# Mutational analysis of a nanobody designed against a gamma-glutamylcyclotransferase family protein

The target is a gamma-glutamylcyclotransferase family protein from Alcanivoracaceae.

Target sequence: MAFHRVFVYGTLLAGEANHHWLRGAPCLGAWRTPACYRLFSLGAYPVLVPGGRYAVEGEMYRVDEAGLALLDRLEDYPVDYLRRQLRTPFGPAWVYYQKQPPQGGRLLPHGNWRRVRARPTVGEPQ

Starting nanobody, numbered sequentially along the chain: EVQLVESGGGLVQPGGSLRLSCAASGGTSSAKFNGWFRQAPGKEREFVAAIDEDNGGTAYADSVKGRFTISADNSKNTAYLQMNSLKPEDTAVYYCAKVYNIHDLDWGQGTLVTVSS

Modelled complex:
């Protein structure tokens, strides 16, 4: 039985607008990356970029093959986002990222999307 | 501009069935999925079902597997949700969505489904 681990750090987090796309996948726990990343806010969502001196806070989920395929299509992999494996205490895990800082992005040195997320505009999930 | 119009909601007794329709109009669709979501009073909007517009693959929330069936008629630009063996906990406003990516969706206005004796 094939399954995958996916580290999420933005709108897929529990309580965030897109969490439902995980379709009830088990949360394995919270995790903070090593301090070798940057997290940028575009207002409505964040983008993780490898490199830099910051840790990123997130959560680990276990998804099956269909779950990973769904996330790939939603993240528009490999056009909008790429994914790579990270070594984690839970085992190897995928993370979606971009190679370069997004245009107009604001760096979040604390790496915690929940702390700075603006409330969604009326009625629309982000 | 794409507009989504849900229909088929209503009052039904436990064990009953309803069929929801989602007609899309007013634009060219490049969506990856047609989806159905629902929101009960006091709860977060939750995923119900999706159908992949390219390959027809389907996905369902565990709470509805075996009872609900999503389908699409691409020639009519319409997605359907057949809901069988309805339970009171299925009571919610049901929303149709076209999903272009995780940050870009078009939503319908919703149709109320009430399952009550």

All structures described here, and all gains, losses and neutral effects, are computed rather than measured.

## 1. Position 32

The first mutant changes lysine 32 to tryptophan in CDR1, and the predicted consequence for complex formation is a large loss. In the starting design, Lys32 forms a salt bridge with the target's Asp76 and lies against its Arg73, to which it also makes a backbone hydrogen bond. The mutant cannot be placed reliably on the target, so its contacts are unknown. A rigid, uncharged ring is presumably a poor substitute for a flexible cation beside Asp76. The starting sequence remains the working design.

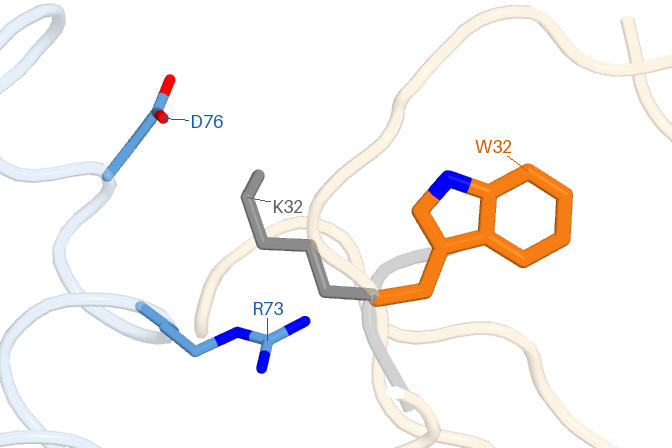
Lysine 32 to tryptophan near the target's Arg73 and Asp76, with the old side chain in gray, the new one in orange and target residues in blue. Each close-up shows one of several predicted models, with close polar atoms joined by dashes; the text follows the consensus of the predictions, so the two can differ.

## 2. Positions 33 and 102

With phenylalanine 33 to leucine in CDR1 and isoleucine 102 to threonine in CDR3, the nanobody is predicted to associate about as readily as the working design. Phe33 rests on the target's Leu70 and Arg73, whereas Leu33 meets Leu70 and Leu74. Ile102 reaches the target's Leu12, Asn18, Trp21, Leu74 and Glu75, but the smaller threonine keeps only the packing and backbone hydrogen bond with Asn18. The binder's Ala50 gains contact with the target's Trp21. The mutations may each be neutral or may offset one another, and neither is retained.

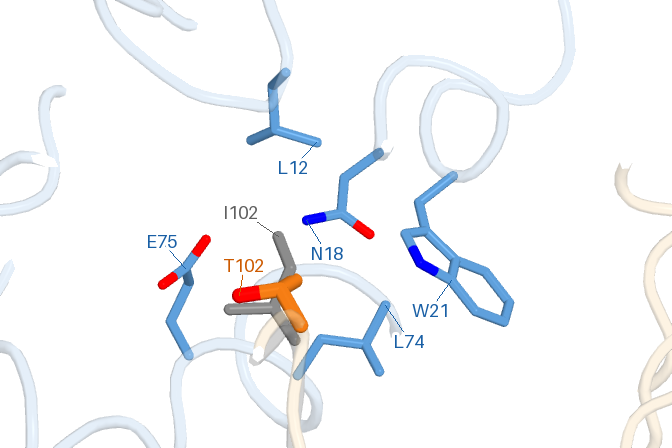
Isoleucine 102 to threonine, with the target's Leu12, Asn18, Trp21, Leu74 and Glu75.

## 3. Positions 32 and 54

Predicted binding by the mutant carrying lysine 32 to aspartate and, in CDR2, aspartate 54 to serine trails that of the working design. The original residues form complementary charge pairs, Lys32 with the target's Asp76 and Asp54 with its Arg73. No dependable pose emerges for the mutant. Aspartate at 32 would probably repel Asp76, and serine cannot form a salt bridge, but their separate costs are unresolved. Both are discarded.

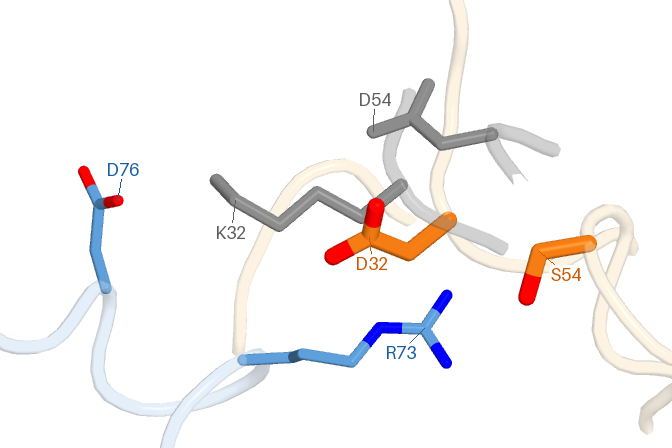
Lysine 32 to aspartate and aspartate 54 to serine, with the target's Arg73 and Asp76.

## 4. Positions 33 and 101

When introduced together, phenylalanine 33 to aspartate and asparagine 101 to arginine severely impair predicted binding. Phe33 covers the target's helical residues Leu70 and Arg73, while Asn101, in CDR3, only grazes its Leu74 and Asp80. The mutant's placement is too uncertain to interpret. Burying a carboxylate against leucine would be costly, although this pair alone cannot assign the loss to either mutation. The working design is unchanged.

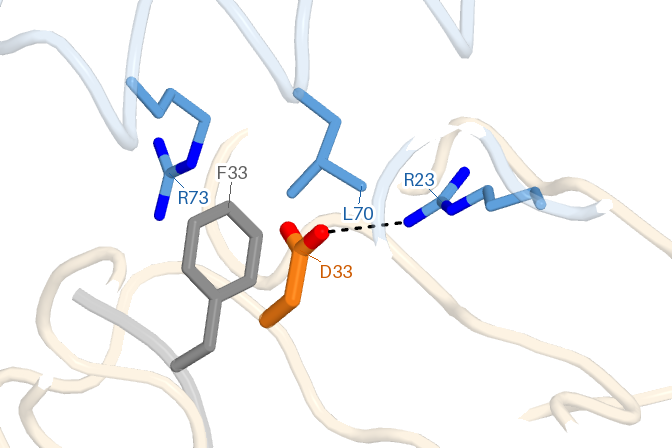
Phenylalanine 33 to aspartate, with the target's Arg23, Leu70 and Arg73.

## 5. Positions 33 and 52

Combining phenylalanine 33 to aspartate with aspartate 52 to asparagine gives an estimated affinity far below that of the working design. Asp52, in CDR2, forms a salt bridge with the target's Arg73, which a neutral amide cannot reproduce. Again there is no credible pose. Suspicion falls on Asp33, which this mutant shares with the previous one, and the pair is set aside.

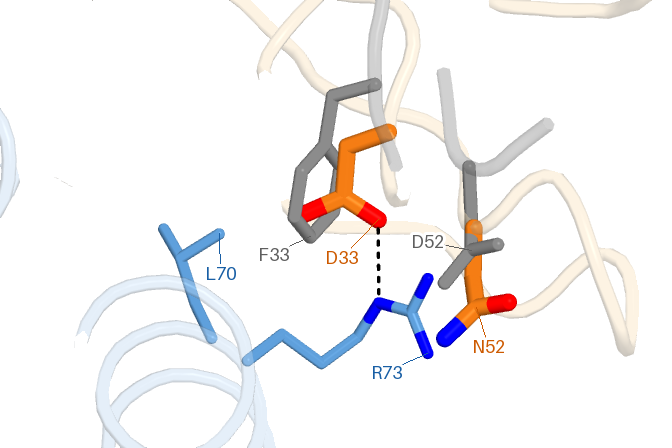
Phenylalanine 33 to aspartate and aspartate 52 to asparagine, with the target's Leu70 and Arg73.

## 6. Position 32

The model estimates that lysine 32 to arginine diminishes binding. Arginine preserves the salt bridge to the target's Asp76 and the contacts with its Arg73, but brings its own positive charge close to that of Arg73. The binder's Phe33 also leaves Arg73 and, along with Ala50, meets the target's Trp21. The site appears to need a cation that reaches Asp76 without crowding the neighboring positive charge. Lysine is kept.

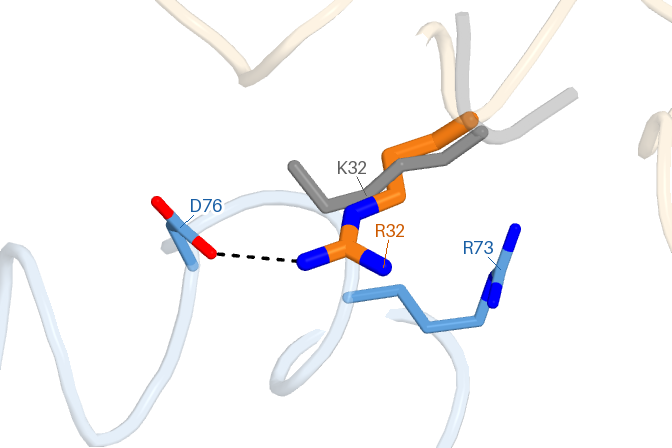
Lysine 32 to arginine, with the target's Arg73 and Asp76.

## 7. Positions 33 and 99

For phenylalanine 33 to aspartate together with valine 99 to isoleucine, the computed effect on complex formation is a large loss. In the working design, Val99 of CDR3 sits against the target's Trp21 and Phe33 against its Leu70 and Arg73. The mutant has no well-defined binding position. Isoleucine adds only a methylene group, so the charge at 33 is the likelier cause, though a cost at 99 cannot be excluded. Neither mutation is carried forward.

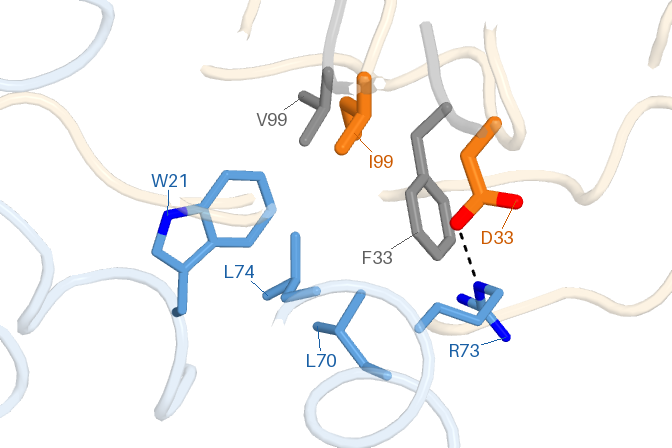
Phenylalanine 33 to aspartate and valine 99 to isoleucine, with the target's Trp21, Leu70, Arg73 and Leu74.

## 8. Position 52

The aspartate 52 to phenylalanine mutant is expected to associate more readily than the working design. It gives up a salt bridge to the target's Arg73 and instead lays a ring across Ala69, Leu70 and Arg73. Covering this largely nonpolar helical surface seems to be worth more than the charge pair, perhaps because the binder's Asp54 still pairs with Arg73.

Elsewhere, the binder's Phe33 gains the target's Trp21, Phe47 trades His20 for Leu70, and Tyr60 makes a backbone hydrogen bond to Arg23. The backbone hydrogen bonds from Lys32 to Arg73 and from Ile102 to Asn18 are lost. Phe52 enters the working design.

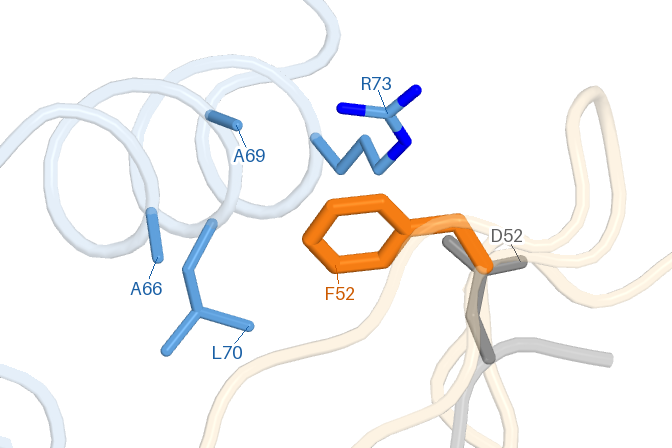
Aspartate 52 to phenylalanine, with the target's Ala66, Ala69, Leu70 and Arg73.

## 9. Positions 33 and 59

With phenylalanine 33 to leucine and, in CDR2, alanine 59 to valine, modelled binding surpasses that of the working design. Phe33 at this stage touches the target's Trp21, Leu70, Arg73 and Leu74, of which leucine retains only Trp21. Valine fits against the target's Arg23 and Ala66, which alanine scarcely reaches, while the binder's Leu105 loses Trp21. Better filling at 59 is a plausible source of the gain, but neither mutation is tested alone. Both are carried forward.

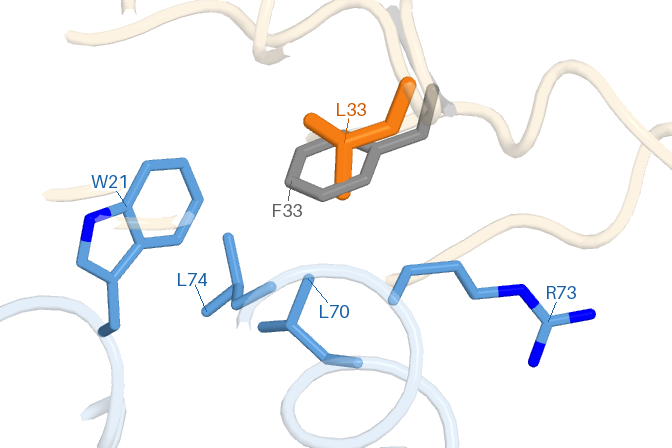
Phenylalanine 33 to leucine, with the target's Trp21, Leu70, Arg73 and Leu74.

## 10. Positions 33 and 54

Introducing leucine 33 to valine and aspartate 54 to proline impairs predicted binding. Val33 actually touches more of the target than Leu33, adding Leu70, Arg73 and Leu74 to Trp21. Pro54, however, loses the salt bridge and only brushes Arg73. The binder's Lys32 no longer lies against Arg73, and its Phe47 leaves Trp21, although CDR3 gains some packing. The missing charge pair or proline's backbone constraint may outweigh the added contacts. The working design keeps Leu33 and Asp54.

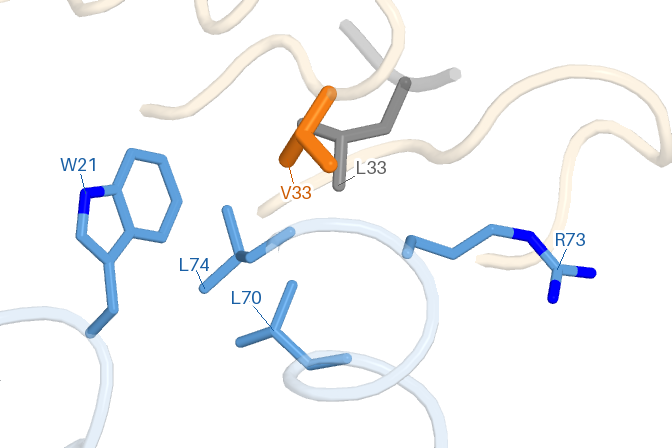
Leucine 33 to valine, with the target's Trp21, Leu70, Arg73 and Leu74.

## 11. Positions 101 and 102

The mutant combining asparagine 101 to arginine with isoleucine 102 to tyrosine has a higher estimated affinity than the working design. Arg101 turns a marginal contact with the target's loop residue Asp80 into close packing and a salt bridge. Tyr102 abandons isoleucine's contacts with the target's Leu12, Asn18, Trp21 and Leu74, including a hydrogen bond between backbones, and rests on Tyr45 instead.

The binder's Leu33 and Val59 both gain the target's Leu70, while Phe47 loses Trp21 and Tyr60 its hydrogen bond to Arg23. A charge pair and an aromatic contact probably suit these target loops, though their contributions cannot be separated. Both mutations join the working design.

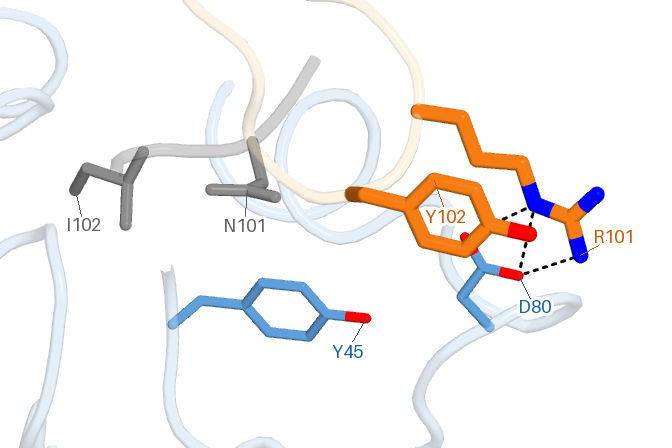
Isoleucine 102 to tyrosine and asparagine 101 to arginine, with the target's Tyr45 and Asp80 and the old binder laid onto the new pose.

## 12. Positions 99 and 102

By the model's estimate, valine 99 to isoleucine with tyrosine 102 to isoleucine diminishes binding. Ile99 meets the target's Trp21 as valine does, and Ile102 leaves Tyr45 to recover its earlier contacts. The pose shifts, so that the binder's Phe47 replaces Phe37 on the target's His20 and Trp21, and Leu33 loses Leu70. The result is consistent with a preference for tyrosine at 102, but extra bulk at 99 could also be responsible. Neither mutation is kept.

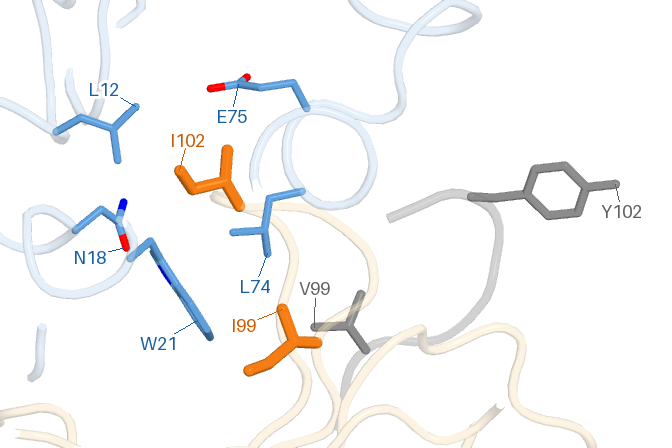
Tyrosine 102 to isoleucine and valine 99 to isoleucine, with the target's Leu12, Asn18, Trp21, Leu74 and Glu75 and the old binder laid onto the new pose.

## 13. Position 99

For valine 99 to threonine, the predicted consequence is a loss in complex formation. Threonine keeps the contact with the target's Trp21 and adds Leu74, but the binder's Ala97 loses Trp21 and Arg101 lies less closely against Asp80. Since the two side chains are similar in shape, the likely cost is a hydroxyl placed among nonpolar neighbors. Val99 stays.

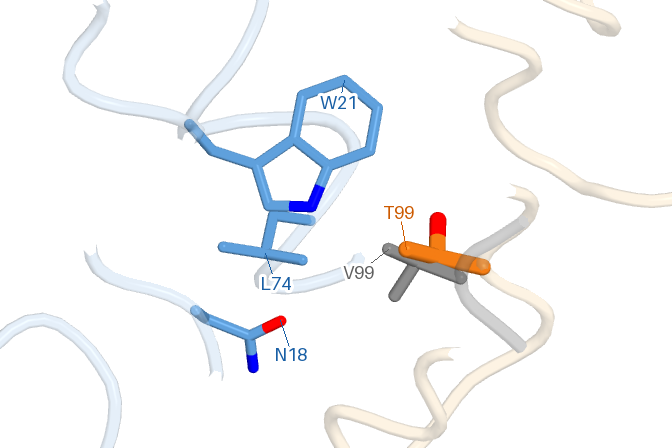
Valine 99 to threonine, with the target's Asn18, Trp21 and Leu74.

## 14. Positions 52 and 54

With phenylalanine 52 to tyrosine and aspartate 54 to glutamate, the nanobody is computed to associate less readily than the working design. Tyr52 preserves the ring contacts and adds a hydrogen bond to the backbone of the target's Ala66. Glu54 keeps the salt bridge to Arg73 but not the packing. In CDR3, Arg101 loses the target's Asp80 and His103 its backbone hydrogen bond to Asn18. The longer side chains may reseat the binder at the expense of these contacts, and both mutations are rejected.

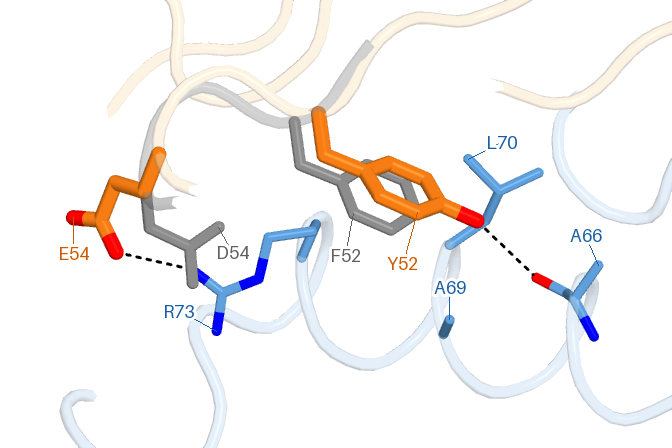
Phenylalanine 52 to tyrosine and aspartate 54 to glutamate, with the target's Ala66, Ala69, Leu70 and Arg73.

## 15. Position 33

Predicted binding by the leucine 33 to aspartate mutant falls far behind that of the working design. Leu33 lies against the target's Trp21 and Leu70, and with aspartate there the model finds no trustworthy arrangement. This single mutation supports the inference that Asp33 was enough to undermine mutants 4, 5 and 7, probably by forcing a charge onto a hydrophobic patch. Leucine is retained.

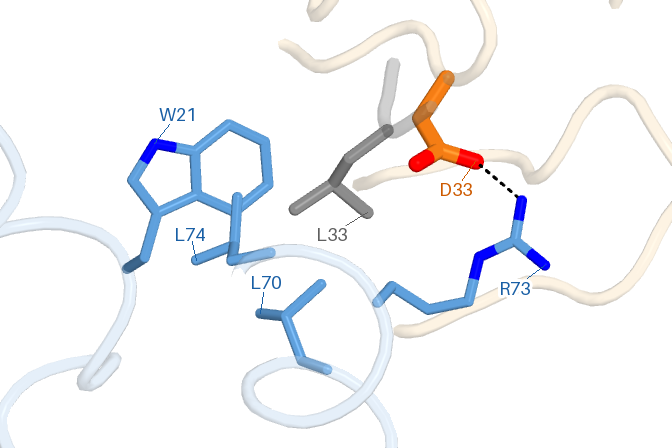
Leucine 33 to aspartate, with the target's Trp21, Leu70, Arg73 and Leu74.

## The final design and the target's preferences

The best design overall is mutant 11, which carries Leu33, Phe52, Val59, Arg101 and Tyr102. It is predicted to bind far better than the starting nanobody, and its interface is modelled with confidence.

Final sequence: EVQLVESGGGLVQPGGSLRLSCAASGGTSSAKLNGWFRQAPGKEREFVAAIFEDNGGTVYADSVKGRFTISADNSKNTAYLQMNSLKPEDTAVYYCAKVYRYHDLDWGQGTLVTVSS

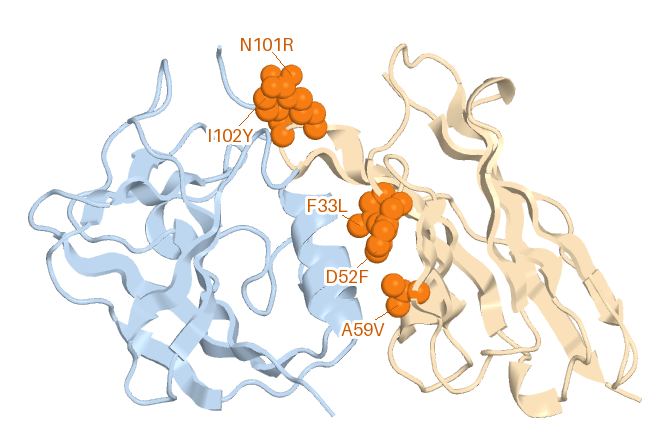
The whole final complex, with the target in pale blue, the binder in pale orange and the side chains that differ from the start as orange spheres.

The predictions favor nonpolar cover for the target's helices. The binder's Leu33, Phe37, Ala97, Val99 and Trp107 gather around the target's His20 and Trp21, while Leu33, Phe47, Phe52 and Val59 cover Leu70 and its neighbors. Position 33 accepts leucine or phenylalanine, position 52 prefers phenylalanine to aspartate, and position 99 does best with valine.

Around this core, the predictions favor matched charges: lysine at 32 for the target's Asp76, aspartate at 54 for Arg73, and arginine at 101 for Asp80. Tyr102 and His103 meet the target's Tyr45, and His103 also hydrogen bonds to Asn18 and Glu75. The support for positions 54, 59, 101 and 102 comes from paired mutations and is therefore less direct.

The changes to avoid, on these predictions, are aspartate at 33, threonine at 99 and the tested replacements for Lys32, including arginine. An added contact or hydrogen bond is not sufficient in itself, since several mutants gain one and still fare worse.